# Minibinder variants against ribosomal RNA small subunit methyltransferase E

This site on bacterial ribosomal RNA small subunit methyltransferase E poses a mixed chemical problem. Its strands and loops place hydrophobic side chains among histidines, charged groups and exposed backbone, so a binder must cover the greasy patches without stranding polar groups away from water.

Target sequence: MEEHFFHIHPDNLDHNQFTLSKEETQHFLKSLRGKKGDSLWLLDGLGTAYEGTVSGINGKSVSGIIKQVHPSYGESDYEIHLAIGLIKGNRMDFVLEKATELGVKSIQPLLLDRCVKKKLNMDRANRIVITAAKQSGRSYFPQVRDLINMTHWLDNLRGCYKIVCRFSGKKTLANALGKARIKVCMLIGPEGDFSENEIEQMKQAHVEFISLGPRRLRSETAAIVAISNLNQLIGDEG

Starting design, a three-helix minibinder of 71 residues: MTLEEQLEVQRIAFSMWKAYYLANFGIDPSDPEEYEEKLGQPPEDPDGRPPYAIYDSFYREAERLVREASQ

Predicted complex (target, then binder):
Amino acid sequence: MEEHFFHIHPDNLDHNQFTLSKEETQHFLKSLRGKKGDSLWLLDGLGTAYEGTVSGINGKSVSGIIKQVHPSYGESDYEIHLAIGLIKGNRMDFVLEKATELGVKSIQPLLLDRCVKKKLNMDRANRIVITAAKQSGRSYFPQVRDLINMTHWLDNLRGCYKIVCRFSGKKTLANALGKARIKVCMLIGPEGDFSENEIEQMKQAHVEFISLGPRRLRSETAAIVAISNLNQLIGDEG
Amino acid sequence: MTLEEQLEVQRIAFSMWKAYYLANFGIDPSDPEEYEEKLGQPPEDPDGRPPYAIYDSFYREAERLVREASQ
């Protein structure tokens, strides 16, 4: 039986009892045709998962009993933070969804000099991320951060190893990481490459420029490849 | 830990986390309007810690308190 994950707000936990929201009640009853006695997983979005059993169905309300608590469920003990320049809607949606499934702790959209897209619908972006986190069983729902530019990105990330994936990068990801990197902030370059001003800022900030191989990758492909490789390189020792 | 103790840990951690955001940002992260306005996530700590790390630190402190109380 496939696991079913539901969002639970901590205020809807009372001792060992849970009550699903209206939306999650409808998900359980109508989409999954759920019944009293069924097991389900609850994710609080803050880093805790719960296993529970449905004990009551009252019209528009589903409630039950928590049987087990799982701290840090579906989460790694290292941090990958993704930054990416705005790209067209459905390609951006894909990055939001898949980066979340791959375990990133945050997503930082950037307004880069050469971006054609200038705005991001933050409500939609966060809904995509929360849905993807839920469906992949992550107990933490990552944040889609407010849109900023290159200068703010470079200023914003103290205590973070900064890497930039770019076709003309000089290092592989493995060579750039070295050992013991537990918080990585990674920018995926846009298809039209960075402006000269942006490249100069990044050089002055001593970022590591990374190539993901000998072929030009679309930005969404590059993001997924880079995150997957980071999980292997950092998490392999975990 | 027993199930009851684990649930108490969560209750304490969430209360401490809420109090932190109210005191430092004037925001109640459990308020549905503020929570939905921020699209499911409270704002970052001015010291640059993400909400996940802030909540996790309160969770670990709550664990210590519950363990000590049960001795």

All structures and binding outcomes here are computer predictions, not measurements. Each candidate is made from the best design so far, called the template, and compared with it.

## 1. Leu7Trp

With Leu7Trp, predicted binding is greatly reduced. In the starting design, Leu7 on binder helix 1 nestles among target Asn16, Tyr50, Ile66 and Val69. The tryptophan candidate cannot be placed reliably on the target, which suggests that an indole is too large for this space. The starting design remains the template.

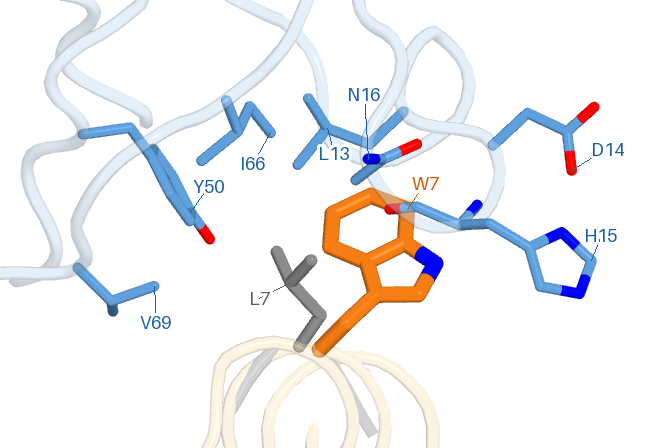
Leu7Trp laid onto the earlier pose, with the old side chain gray, the new one orange and target residues, including Asn16, Tyr50, Ile66 and Val69, blue. Only one of the repeated predictions is pictured each time, with dashes for its possible hydrogen bonds; the text counts only contacts that most of the models share.

## 2. Gln10Tyr + Phe14Val

The modelled interface deteriorates sharply with Gln10Tyr + Phe14Val, and both edits are dropped. On the template's first helix, Gln10 lies against target Tyr50, while Phe14 covers target Pro10 and Leu46. The candidate has no dependable binding geometry. Tyrosine may crowd the interface and valine may leave a gap, but their effects cannot be separated.

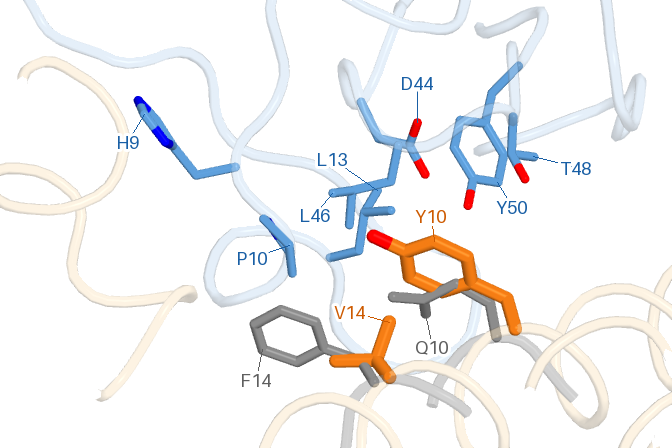
Gln10Tyr + Phe14Val, with target residues including Pro10, Leu46 and Tyr50.

## 3. Pro42Leu

Pro42Leu improves predicted binding and enters the template. Proline in this binder loop only grazes target Gln143, whereas leucine hydrogen-bonds to it through the backbone. Binder Tyr35 also gains packing against target His9 and Pro10 and a hydrogen bond to the backbone of target Asp44. Replacing proline frees an amide NH and loosens the chain, which may matter more than the leucine side chain itself.

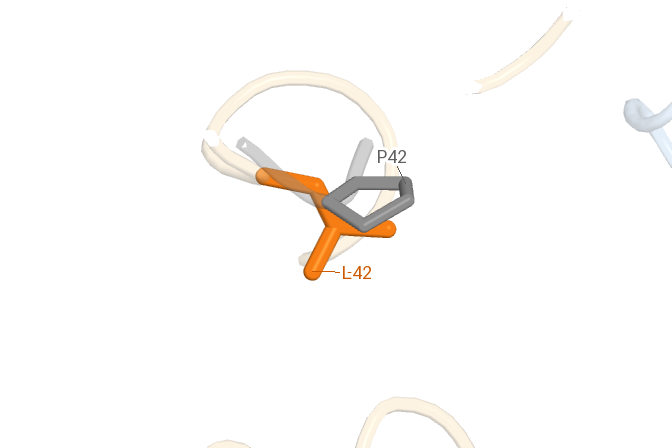
Pro42Leu, with no target residue near enough to be drawn.

## 4. Glu36Gln

Glu36Gln leaves predicted binding essentially unchanged, so the template keeps glutamate. Either side chain reaches from helix 2 to rest on target His7 and Ile130. The two are similar in shape, and the negative charge appears dispensable here.

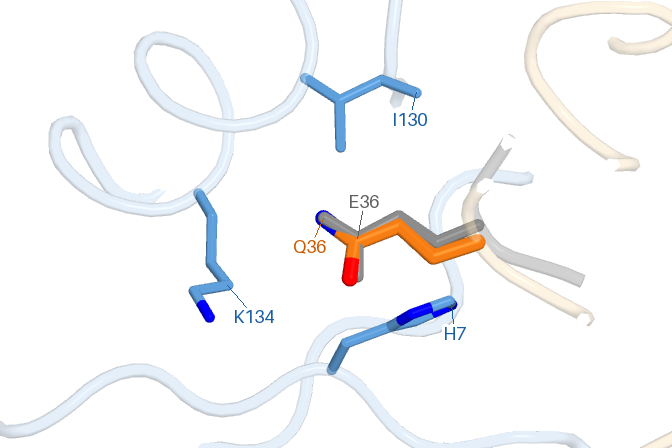
Glu36Gln beside target His7, Ile130 and Lys134.

## 5. Arg11Lys + Lys18Ala

Computed binding goes down with Arg11Lys + Lys18Ala, and the template stands. On helix 1, Arg11 brushes target His15 and Lys18 forms a salt bridge with target Asp11; neither replacement holds a lasting contact. Binder Glu36 also loses its packing, and backbone hydrogen bonds rearrange. The missing charge pair is a plausible cause, though neither edit is tested alone.

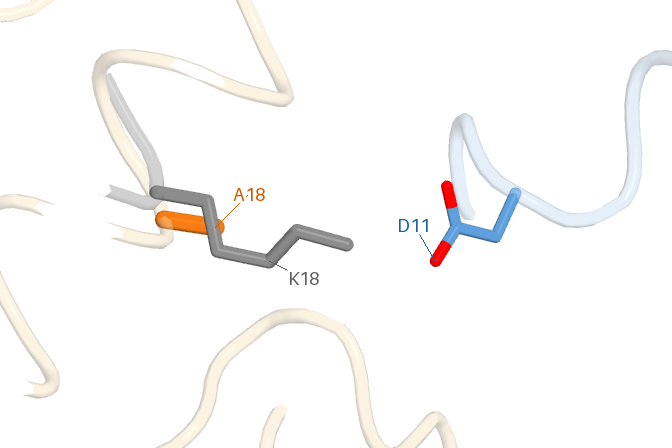
Lys18Ala beside target Asp11.

## 6. Gln10Ser + Pro29Leu

The modelled interface improves greatly with Gln10Ser + Pro29Leu, and this candidate becomes the template. Gln10, by now only skimming target Pro10, Leu13 and Tyr50, gives way to a serine that hydrogen-bonds to Tyr50. Binder loop position 29 goes from a glancing contact with target His9 to a backbone hydrogen bond, while neighboring Ser30 loses its own bond to that histidine.

A short hydroxyl side chain may suit the space beside Tyr50, and removing proline may let the loop adjust. The gain belongs to the pair.

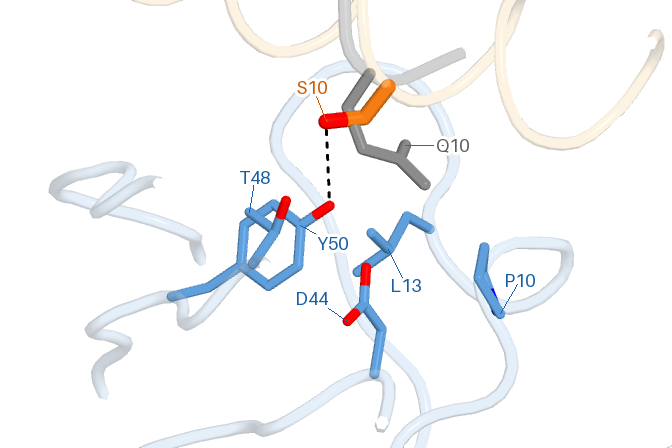
Gln10Ser among target Pro10, Leu13, Asp44, Thr48 and Tyr50.

## 7. Asp56Gln

After Asp56Gln, computed binding stays about level, and the edit is not kept. Aspartate on helix 3 has no persistent target partner, while glutamine hydrogen-bonds to the backbone of target Leu46. The binder shifts, gaining backbone hydrogen bonds to target Gln143, Arg145 and Lys183 but giving up contacts at target His7 and His9. These changes seem to cancel.

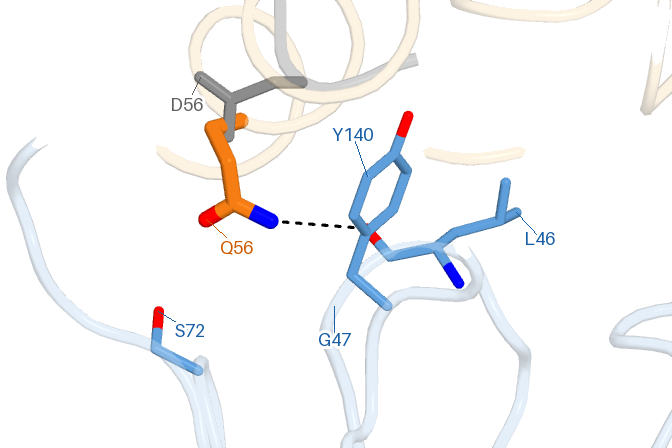
Asp56Gln with target Leu46, Gly47, Ser72 and Tyr140.

## 8. Asp31His

Asp31His makes no appreciable difference to predicted binding, and the template is retained. Both residues at this loop position make only marginal contact with target His9, probably too little for their chemistry to matter.

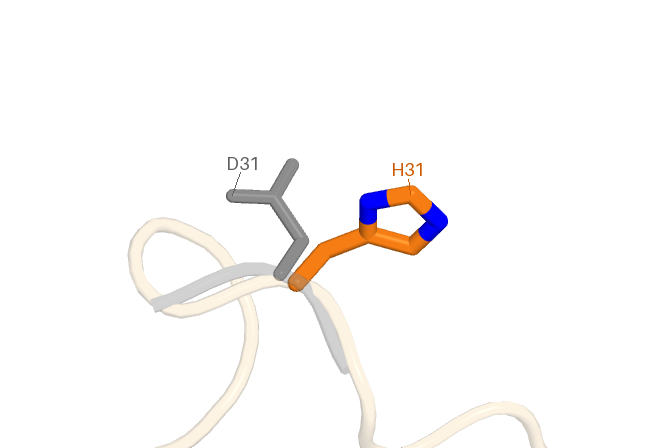
Asp31His, with no target residue within drawing range.

## 9. Tyr35Ile

Predicted binding is reduced by Tyr35Ile, so tyrosine stays. From helix 2, its ring lies against target His7 and His9, whereas isoleucine reaches only His9. Hydrogen bonds from binder Gly40 and Gln41 to target Asn126 and Asp123, respectively, also disappear. A shorter, branched side chain apparently cannot span the histidines as the flat ring does.

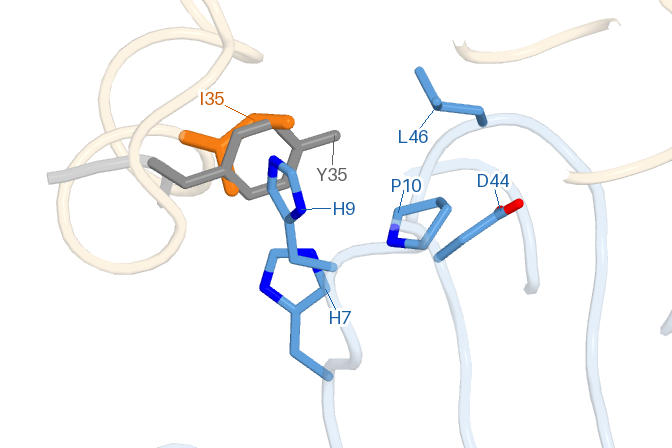
Tyr35Ile among target His7, His9, Pro10, Asp44 and Leu46.

## 10. Trp17Phe

Computed binding goes up with Trp17Phe, which is carried forward. Both rings on helix 1 contact target Leu46, so the differences lie elsewhere. Binder Ser10 and Leu39 gain packing against target Tyr50 and Leu46, respectively, and binder Tyr35 recovers its bond to the target Asp44 backbone. Binder Pro32 and Glu36 lose their histidine contacts. The smaller ring may let its neighbors settle more closely around Leu46.

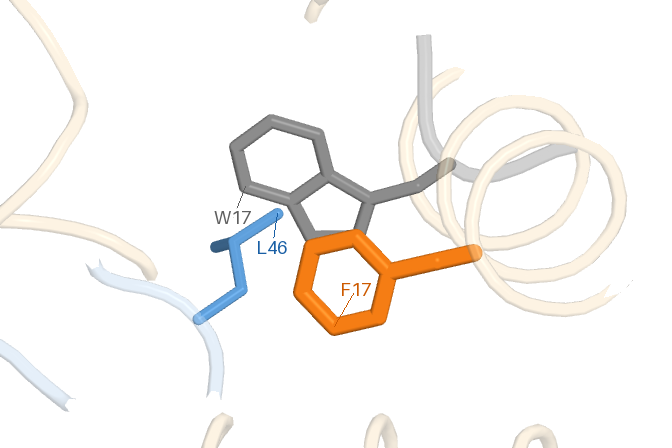
Trp17Phe beside target Leu46.

## 11. Pro50Ser

With Pro50Ser, the modelled interface improves, giving a new template. Proline in this loop leans on target His81, while serine hydrogen-bonds to target Glu79. Binder Pro32 and Glu36 regain their contacts with target His9 and His7, although some contacts along target Phe141 to Val144 are lost. A hydrogen-bond donor suits a carboxylate, and added loop flexibility may also contribute.

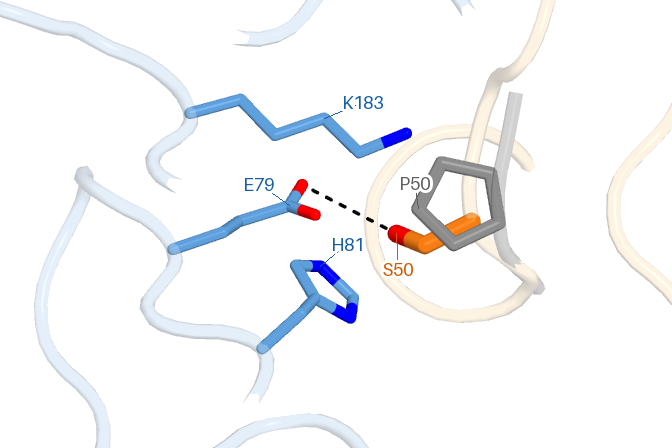
Pro50Ser with target Glu79, His81 and Lys183.

## 12. Glu44Leu

Predicted binding is about the same with Glu44Leu, and the template is unaltered. The loop glutamate's salt bridge to target Lys183 is exchanged for leucine packing against target Arg145. Either the packing compensates, or the salt bridge adds little because water competes for both charges.

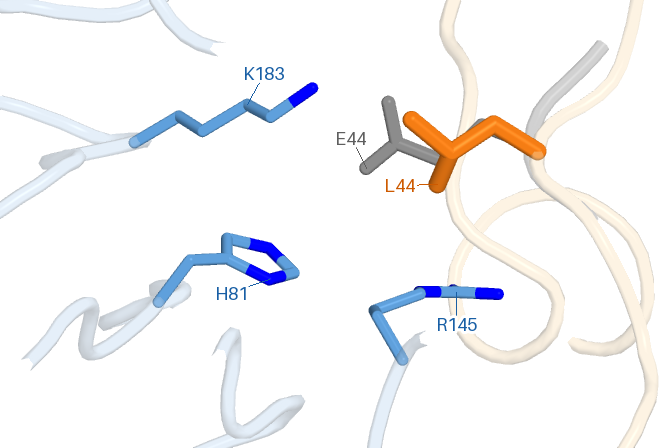
Glu44Leu near target His81, Arg145 and Lys183.

## 13. Lys18Arg + Glu44Asp

Computed binding holds roughly steady with Lys18Arg + Glu44Asp, and neither edit is adopted. Arginine preserves the salt bridge to target Asp11, while aspartate pairs with target Arg145 in place of Lys183. Binder Phe14 loses its contact with Asp11. Both edits conserve charge and keep an ionic partner, which may explain the tolerance.

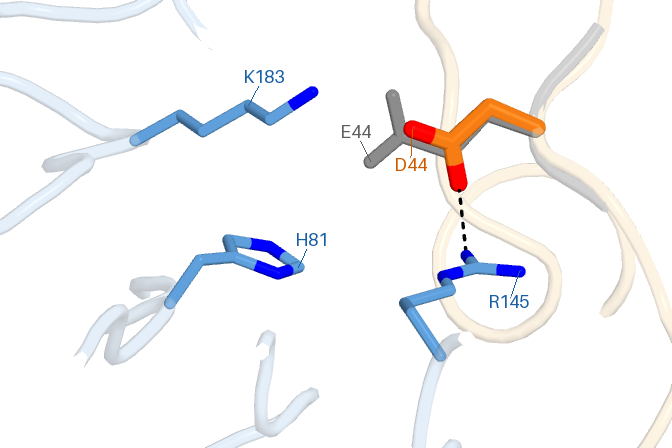
Glu44Asp near target His81, Arg145 and Lys183.

## 14. Ser30Gln

Ser30Gln leaves the modelled interface about as favorable as before, so the template keeps serine. This loop position moves from faint contact with target His9 and Asp11 to a backbone hydrogen bond with His9. The contacts do not explain why that bond brings no benefit.

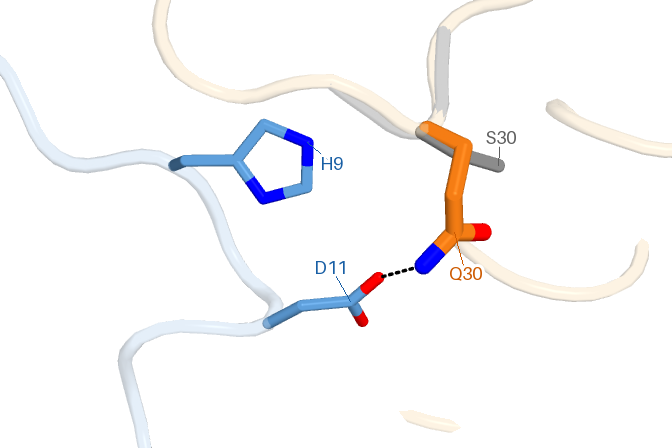
Ser30Gln beside target His9 and Asp11.

## 15. Leu29Lys

The modelled interface deteriorates with Leu29Lys, and leucine is retained. The loop's backbone hydrogen bond to target His9 fades to a light touch. Binder Phe14, Glu36 and Pro51 lose some packing, while Tyr35, Leu39 and Gln41 gain contacts. Lysine has the same backbone groups as leucine, so the side chain probably acts indirectly, by changing how the loop sits.

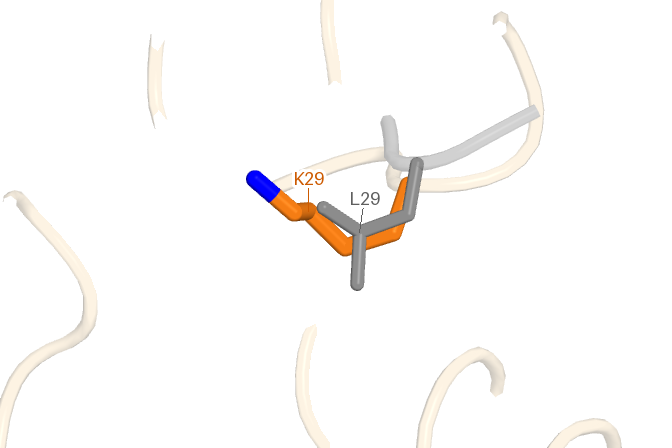
Leu29Lys, with no target residue close enough to appear.

## The best design

The last template is the best of the series. It carries Gln10Ser + Trp17Phe + Pro29Leu + Pro42Leu + Pro50Ser, with a confidently modelled interface and predicted binding far above that of the starting design.

Final sequence: MTLEEQLEVSRIAFSMFKAYYLANFGIDLSDPEEYEEKLGQLPEDPDGRSPYAIYDSFYREAERLVREASQ

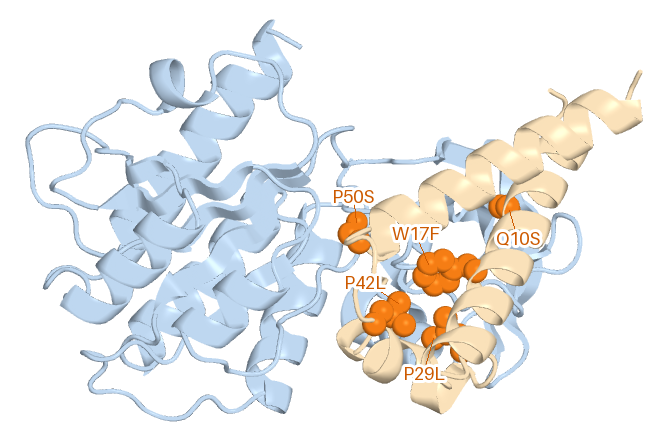
The final complex, with the target pale blue, the binder pale orange and side chains that differ from the start as orange spheres.

## What this target wants from a binder

The predictions favor closely fitted hydrophobic packing. Binder Leu7 sits against target Tyr50, Ile66 and Val69, while binder Phe14, Phe17, Leu39 and Tyr55 surround target Leu46. Leucine is preferred to tryptophan at position 7, as is phenylalanine at 17. At 35, tyrosine spans target His7 and His9 where isoleucine does not. Binder Tyr52 adds contacts around target Tyr140, though it is never varied.

Around this packing, the favored design has serine at 10 for target Tyr50, serine at 50 for target Glu79 and a positive side chain at 18 for target Asp11. The evidence for 10 and 18 comes only from paired edits. Leucines at loop positions 29 and 42 offer backbone hydrogen bonds to target His9 and Arg145. Binder positions 30, 31, 36, 44 and 56 tolerate the substitutions tried.

The predictions argue against lysine at 29, proline at 42 or 50, and the combination of tyrosine at 10 with valine at 14. They also show that an extra hydrogen bond need not raise computed binding, so each edit is best judged across the whole interface.